The target is heat shock protein HslJ from Sinobacterium, possibly a single domain of it.

Target sequence: MKKILLAALIASTAACSQLNGVTDMMSSDSLVGKWDISSINNEAVNEDSKAYIEFGKDGKVHGNSSCNNFTGGFDIAKMGLDFGPIAGTRKLCDNAANLQETKLLQALPKVSDYGIEDGGLVLKDAEGNTLVKAQRQ

Starting minibinder: DNKYLAIWFLVPAKDEEESKEKRESVIKEVAKENGVDDYEIVYLYYRKFLENVYRYDVLLRILN

In silico complex, binder last:
Amino acid sequence: MKKILLAALIASTAACSQLNGVTDMMSSDSLVGKWDISSINNEAVNEDSKAYIEFGKDGKVHGNSSCNNFTGGFDIAKMGLDFGPIAGTRKLCDNAANLQETKLLQALPKVSDYGIEDGGLVLKDAEGNTLVKAQRQ
Amino acid sequence: DNKYLAIWFLVPAKDEEESKEKRESVIKEVAKENGVDDYEIVYLYYRKFLENVYRYDVLLRILN
Repeated sequence: MKKILLAALIASTAACSQLNGVTDMMSSDSLVGKWDISSINNEAVNEDSKAYIEFGKDGKVHGNSSCNNFTGGFDIAKMGLDFGPIAGTRKLCDNAANLQETKLLQALPKVSDYGIEDGGLVLKDAEGNTLVKAQRQ
Repeated sequence: DNKYLAIWFLVPAKDEEESKEKRESVIKEVAKENGVDDYEIVYLYYRKFLENVYRYDVLLRILN
């Protein structure tokens, strides 16, 4: 009787909410760290690319496009990923680096979901299309 | 000595008015992250960048 009532209460009211909270913490820890960007919109980054994105435990993201550094906020909820405002300094680099930066800046605001498999990160839009692929550093 | 900081930022916003409401706090945060506590806006350009996203390009003169 007591065990069944406790399990029912946990399953119906608290377990899903508490599990989502725990899942968000585990997903946050899984996402936390530095990721070397390997592709943008299914196109390989430039051969000499140093582009990366780093997710912090404090809900802040920062990285480099291979040209400018950028910073922003991020929020995860129930398997989703949303970026807040993204900002950076504005220097010019060579044409290939500038083009790669433009592609990355067009991709990041569209992100609404992510997945991690075998040390690979995939950032996705709301339709499930791949926007960015990266490897854990 | 005149020093400048050139920045850009992307603001999620449903329209131009919402982007204008958000831009000052974003500029202050980016300036602070770059060690700038006191500045004057010399140039501010913005445009719709994507659906529900505005891009700002701003030149700050550092007053420090």

All structures and binding changes here come from a computational model of the interface, and none is measured.

The first mutant carries Phe49Met and Val53Glu, and its predicted binding is far weaker than that of the starting design. The binder's Phe49 originally rests on the target's Gln106, and its Val53 on the target's Pro109. The mutant cannot be placed reliably on the target. A charge beside nonpolar proline may be unwelcome, but either change could be responsible.

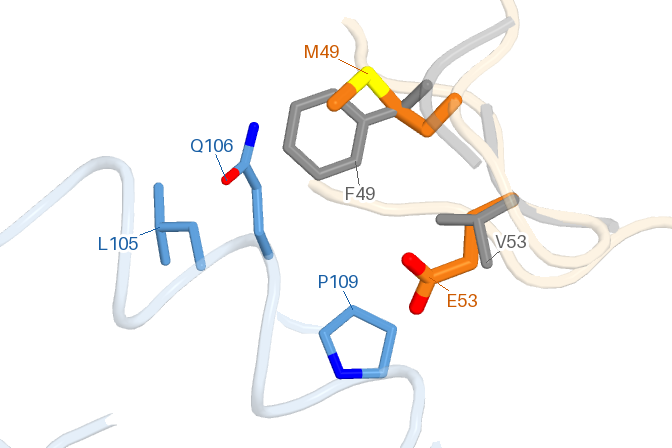
Phe49Met and Val53Glu laid onto the earlier pose, with old side chains gray, new ones orange and target Leu105, Gln106 and Pro109 blue. Throughout, dashed lines are the polar contacts of just the one model drawn; the text follows the consensus of the predictions, so the two can differ.

With Ala6Asp and Asp57Gln on the binder, computed affinity roughly matches the running best, still the starting design. Asp6 keeps the backbone hydrogen bond to the target's Arg90 and adds packing and a salt bridge there. Gln57 still lies against that arginine but gives up its salt bridge. The charge pair in effect moves, which may explain the even result. Neither change is kept.

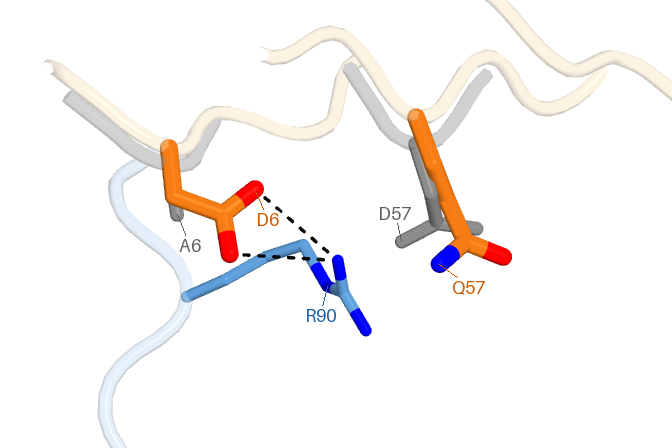
Ala6Asp and Asp57Gln beside target Arg90.

For Phe9Arg with Leu50Met, the prediction is greatly weakened binding. Before the changes, the binder's Phe9 covers the target's Ala87, while Leu50 sits against the target's Gln106, Pro109 and Lys110. No dependable pose emerges afterwards. Arginine plausibly suits a small nonpolar partner such as Ala87 poorly.

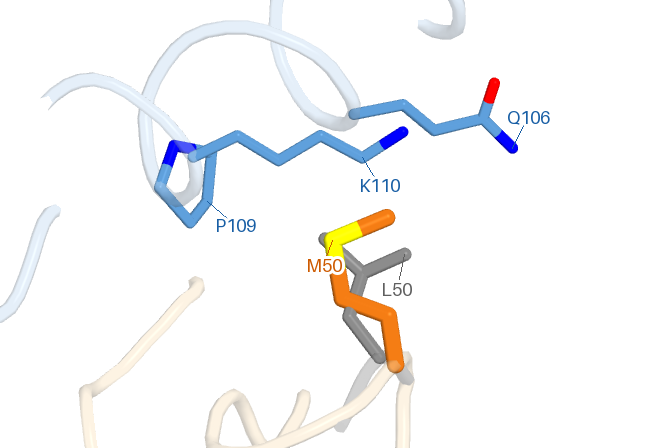
Leu50Met laid onto the earlier pose, with target Gln106, Pro109 and Lys110.

Binding after Phe9Arg and Arg55Gln is predicted to be much weaker. Removing the binder's Arg55 should ease repulsion from the target's nearby Arg90, yet the model finds no convincing complex. Phe9Arg is common to this mutant and the previous one, so it is the likelier cause, though it is never tested alone.

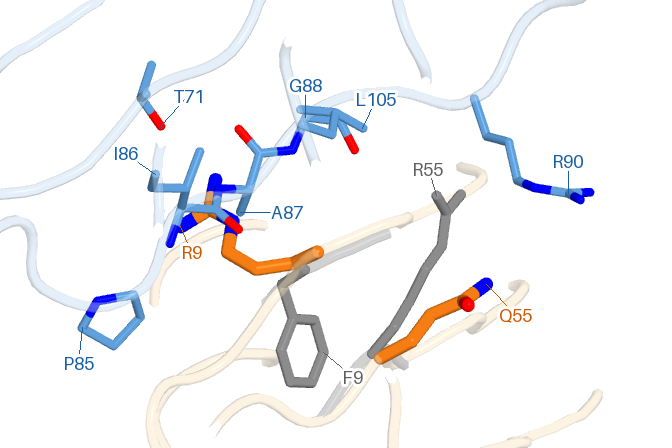
Phe9Arg and Arg55Gln laid onto the earlier pose, with target residues including Ala87, Gly88 and Arg90.

Putting Ala6Tyr and Pro12Tyr on the binder sharply lowers modelled affinity. These positions flank the stretch of the binder's first strand that pairs with the target: Ala6 bonds through its backbone to the target's Arg90, and Pro12 nestles against the target's Gly84 and Pro85. The mutant's placement is uncertain, perhaps because one or both large rings crowd the pairing.

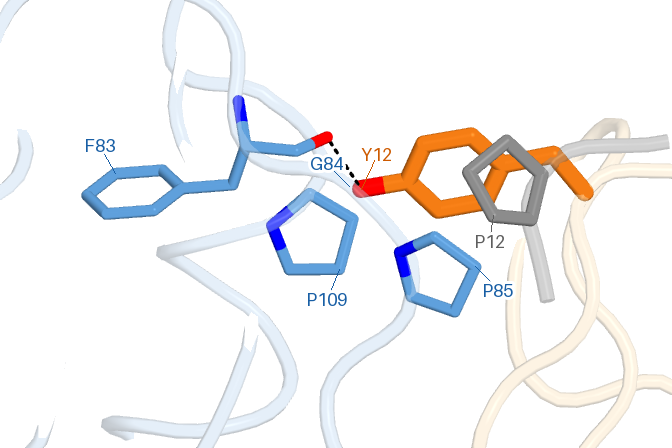
Pro12Tyr with target Phe83, Gly84, Pro85 and Pro109.

Ala6Leu with Leu50Thr gives a prediction of far poorer binding, with no trustworthy pose. Leucine adds nonpolar bulk beside the target's Arg90, where alanine and aspartate both fit. Threonine offers less nonpolar surface than Leu50 to the target's helix around Pro109. Either could hurt, and the starting design remains the running best.

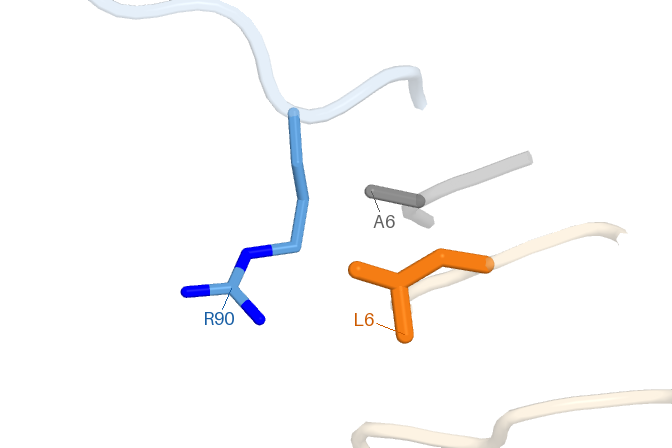
Ala6Leu beside target Arg90.

Expected binding after Trp8Arg and Glu33Leu is much weaker. The binder's Trp8 is the center of the interface, touching the target's Phe70, Ile86, Ala87, Gly88, Arg90 and Leu105 and hydrogen bonding to the backbone of Gly88 and Thr89. Glu33 hydrogen bonds to the target's Thr71. The mutant has no well-defined pose, which fits placing a positive charge in a largely nonpolar site next to Arg90, though leucine also cannot supply the bond to Thr71.

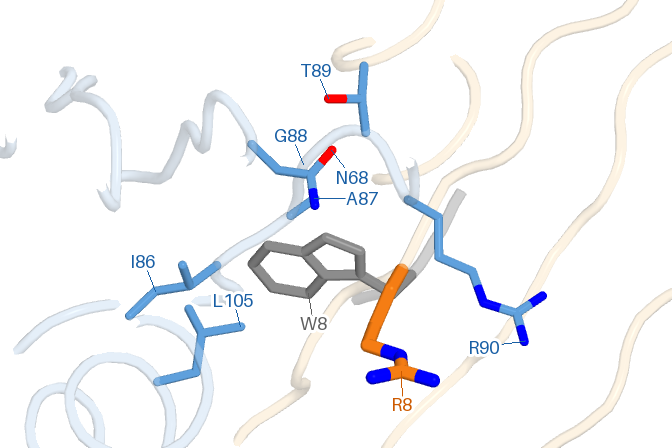
Trp8Arg with target residues including Ile86, Gly88, Arg90 and Leu105.

With Glu33Tyr and Asp57Ile, computed affinity falls below the running best. Tyr33 leans on the target's Thr71 without the hydrogen bond, and Ile57 leans on the target's Arg90 without the salt bridge. The binder's Leu50 also comes away from the target's Gln106. Packing alone seems not to make up for these combined losses.

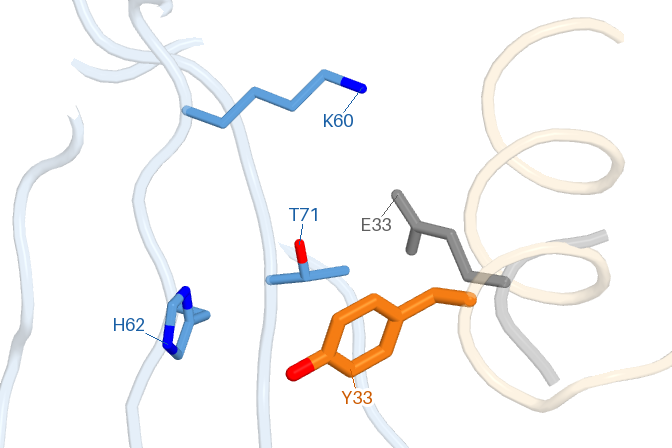
Glu33Tyr with target Lys60, His62 and Thr71.

For Trp8Tyr with Arg23Trp, the prediction is improved binding. Tyr8 keeps the backbone bond to the target's Gly88 and packs on Thr89, but no longer reaches Phe70 or Ile86 or bonds to Thr89. The binder's Tyr43 gains a hydrogen bond to the target's Arg90, while its Leu10 leaves the target's Pro109. Position 23 makes no lasting contact before or after, and the contacts do not clearly explain the gain. Both changes enter the running best.

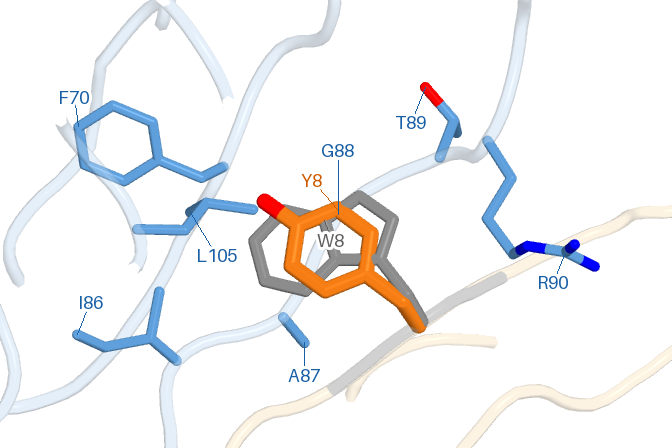
Trp8Tyr with target Phe70, Ile86 through Arg90, and Leu105.

Binding after Tyr8Phe and Phe9Ala is predicted to be far stronger. Phe8 retains the tyrosine's contacts and adds the target's Ile86, while Ala9 only grazes Ile86 and Ala87. The binder's Leu10, Val30 and Leu50 gain packing on the target's Ile86, Gly88 and Pro109 respectively, although Tyr43 loses its hydrogen bond. A small residue at position 9 may let the surfaces settle closer together. Both changes are carried forward.

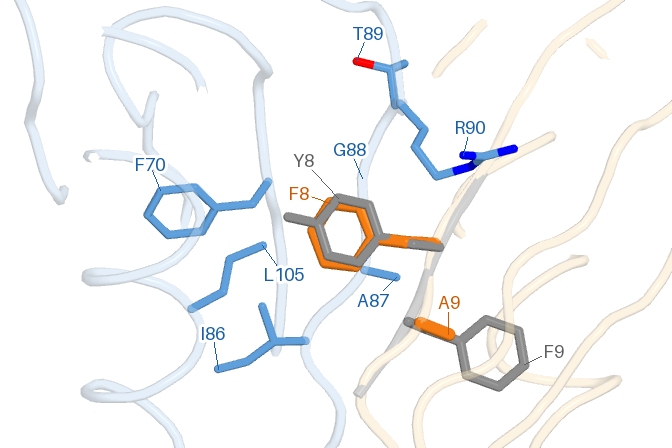
Tyr8Phe and Phe9Ala with target Phe70, Ile86 through Arg90, and Leu105.

The mutant with Ile7Asp and Phe8Tyr has much lower modelled affinity than the running best. The binder shifts: Tyr8 leaves its site for the target's Lys3, and Asp7 brushes the target's Ile4, where Ile7 had brushed Gly88 and Arg90. The binder's Leu10, Glu33 and Phe49 lose their holds on the target's Ile86, Thr71 and Leu105. Tyrosine has already fitted at position 8, so suspicion falls on aspartate, a charged residue that is poor at forming strands.

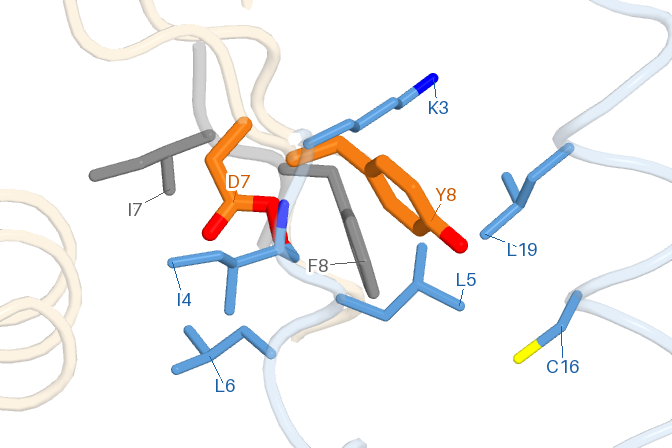
Phe8Tyr and Ile7Asp, with the old binder laid onto the new pose, near target residues including Lys3, Ile4 and Leu5.

Glu33Ser, Asn34Asp and Leu50Met together weaken predicted binding. Ser33 loses both the hydrogen bond and the packing with the target's Thr71, and the binder's Leu10 slips off the target's Ile86. Asp34 skims the target's Thr89 just as asparagine does, and Met50 keeps all of leucine's partners. The short reach of serine is therefore the most visible candidate for the decline.

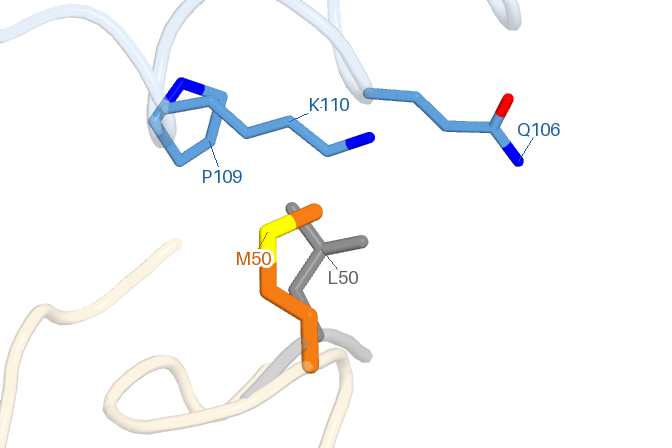
Leu50Met with target Gln106, Pro109 and Lys110.

Expected binding after Leu10Ile and Phe49Leu is about the same. Ile10 keeps its backbone bond to the target's Ile86 and its contact with Pro109, but stops packing on Ile86 and Leu105. Leu49 holds the target's Gln106 but not Leu105. The binder's Phe8, Glu33 and Leu50 also lose contacts, including the bond to the target's Thr71. New packing by the binder's Val11 and Val26 on the target's Pro85 and Ala87 may compensate. The running best stays.

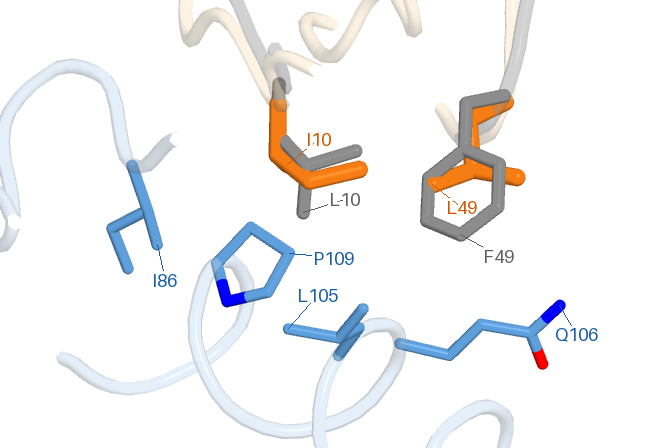
Leu10Ile and Phe49Leu with target Ile86, Leu105, Gln106 and Pro109.

With Ile7Leu, Phe8Tyr and Val30Phe on the binder, computed affinity rises. Leu7 now packs on the target's Thr89, Tyr8 keeps all of phenylalanine's contacts, and Phe30 extends beyond the target's Ala87 and Gly88 to Thr71 and Thr89. The binder's Ala6 packs on the target's Arg90, and its Val58 backbone accepts a hydrogen bond from it. Glu33 trades packing on Thr71 for a salt bridge with the target's Lys60. Broader coverage of the target's strands probably helps, and all three changes join the running best.

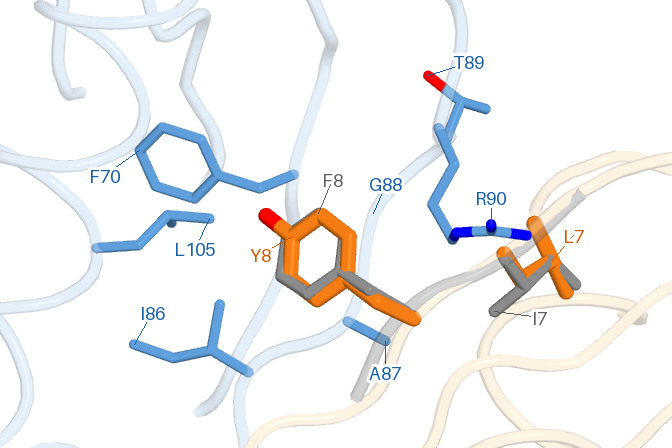
Phe8Tyr and Ile7Leu with target Phe70, Ile86 through Arg90, and Leu105.

For Glu29Thr with Asp57Ser, the prediction is essentially unchanged binding. Thr29 drops the salt bridge to the target's Lys60, and Ser57 drops the one to the target's Arg90 while still touching it. Such charge pairs may be worth little when water competes for them. Neither change is adopted.

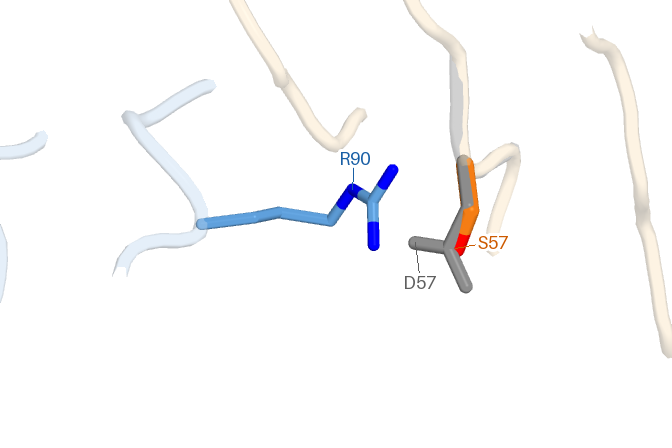
Asp57Ser beside target Arg90.

Binding after Leu7Ile and Tyr8Phe is predicted to stay about level. Ile7 gives up the target's Thr89 and only skims Gly88 and Arg90. Phe8 keeps its site apart from the packing on Arg90, and the binder's Phe30 leaves the target's Thr71. These contacts appear dispensable, but the mutant does not displace the running best.

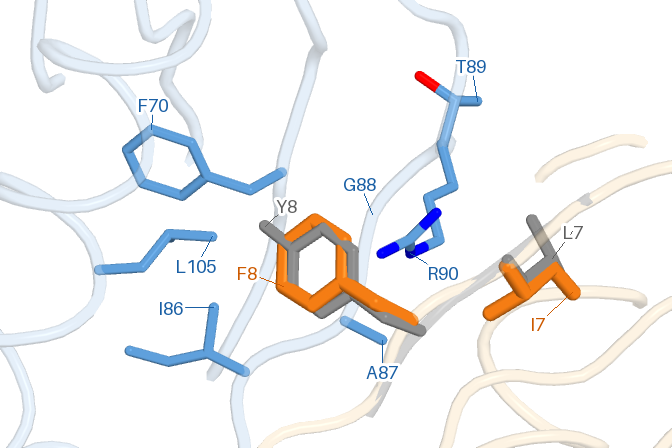
Tyr8Phe and Leu7Ile with target Phe70, Ile86 through Arg90, and Leu105.

Putting Leu7Met and Tyr8Arg on the binder greatly reduces modelled affinity. Arg8 keeps the backbone bond to the target's Gly88 but packs only on Arg90, bringing like charges together and abandoning Ile86, Ala87, Thr89 and Leu105. Met7 loses its packing on Thr89, the binder's Phe30 leaves the target's Thr71, and Val58 loses its bond to Arg90. Together with the earlier Trp8Arg mutant, this suggests that the site needs an uncharged ring.

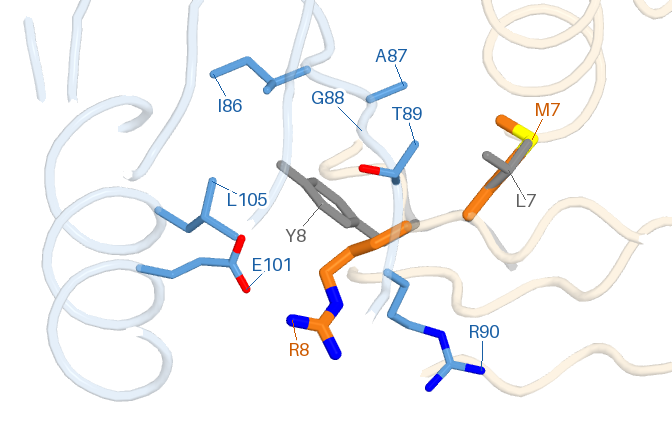
Tyr8Arg and Leu7Met with target Ile86 through Arg90, Glu101 and Leu105.

Phe30Ala with Glu33Asp gives a prediction close to the running best. Ala30 gives up the ring's broad coverage and just grazes the target's Ala87. Asp33 loses the salt bridge to the target's Lys60 but keeps the hydrogen bond to Thr71. The contacts do not explain why so much lost packing costs so little, and the result cautions against crediting Phe30 for the earlier gain. Neither change is kept.

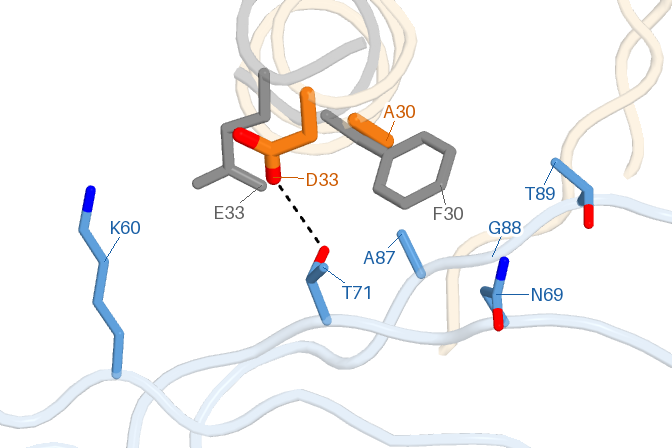
Phe30Ala and Glu33Asp with target residues including Lys60, Thr71, Ala87 and Thr89.

Expected binding after Tyr8Phe and Val11Ile is about the same. Phe8 reproduces every contact of Tyr8, and Ile11 adds only a faint touch on the target's Pro85. The tyrosine hydroxyl seems to matter little, which also hints that Phe9Ala drove the large gain when it accompanied Tyr8Phe. The running best is unchanged.

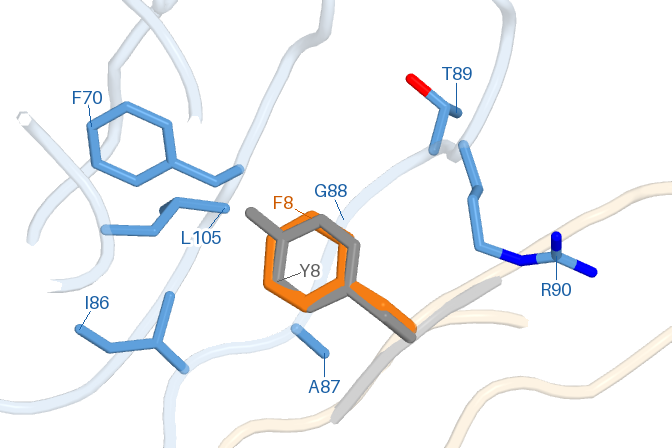
Tyr8Phe with target Phe70, Ile86 through Arg90, and Leu105.

The best design overall carries Ile7Leu, Trp8Tyr, Phe9Ala, Arg23Trp and Val30Phe relative to the start. It is predicted to bind far more strongly, with a confidently modelled interface.

Final sequence: DNKYLALYALVPAKDEEESKEKWESVIKEFAKENGVDDYEIVYLYYRKFLENVYRYDVLLRILN

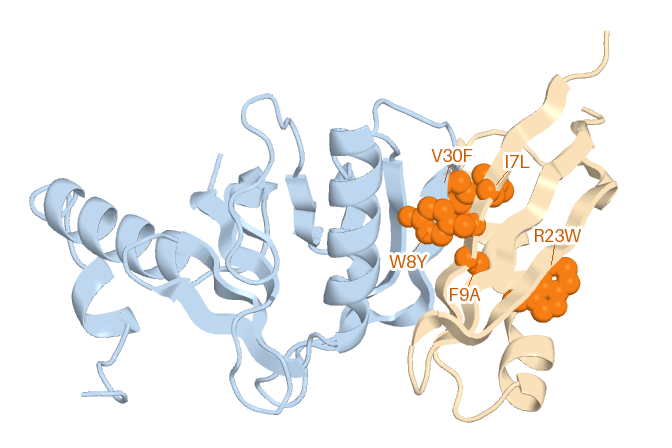
The final complex, with the target pale blue, the binder pale orange and side chains that differ from the start as orange spheres.

The predictions favor a binder strand that pairs with the target's edge, with backbone bonds from binder positions 6, 8 and 10 to the target's Arg90, Gly88 and Ile86. Position 8 anchors it with tyrosine or phenylalanine lying between the target's Ile86, Arg90 and Leu105. Around that ring, they favor leucine or isoleucine at 7 and 10, alanine at 9, alanine or aspartate at 6, and the original proline at 12. Nonpolar side chains at binder positions 49 and 50 cover the target's helix from Leu105 to Lys110. At 33, glutamate or aspartate can reach the target's Thr71, although that bond is not always needed. Side-chain size at 30 and the salt bridges to the target's Lys60 and Arg90 appear flexible.

The changes to avoid, each seen only alongside others, are arginine at binder positions 8 or 9, aspartate at 7, bulky residues at 6 or 12, and non-acidic replacements at 33. Glutamate at 53 and threonine at 50, both facing the target's Pro109, are also suspect.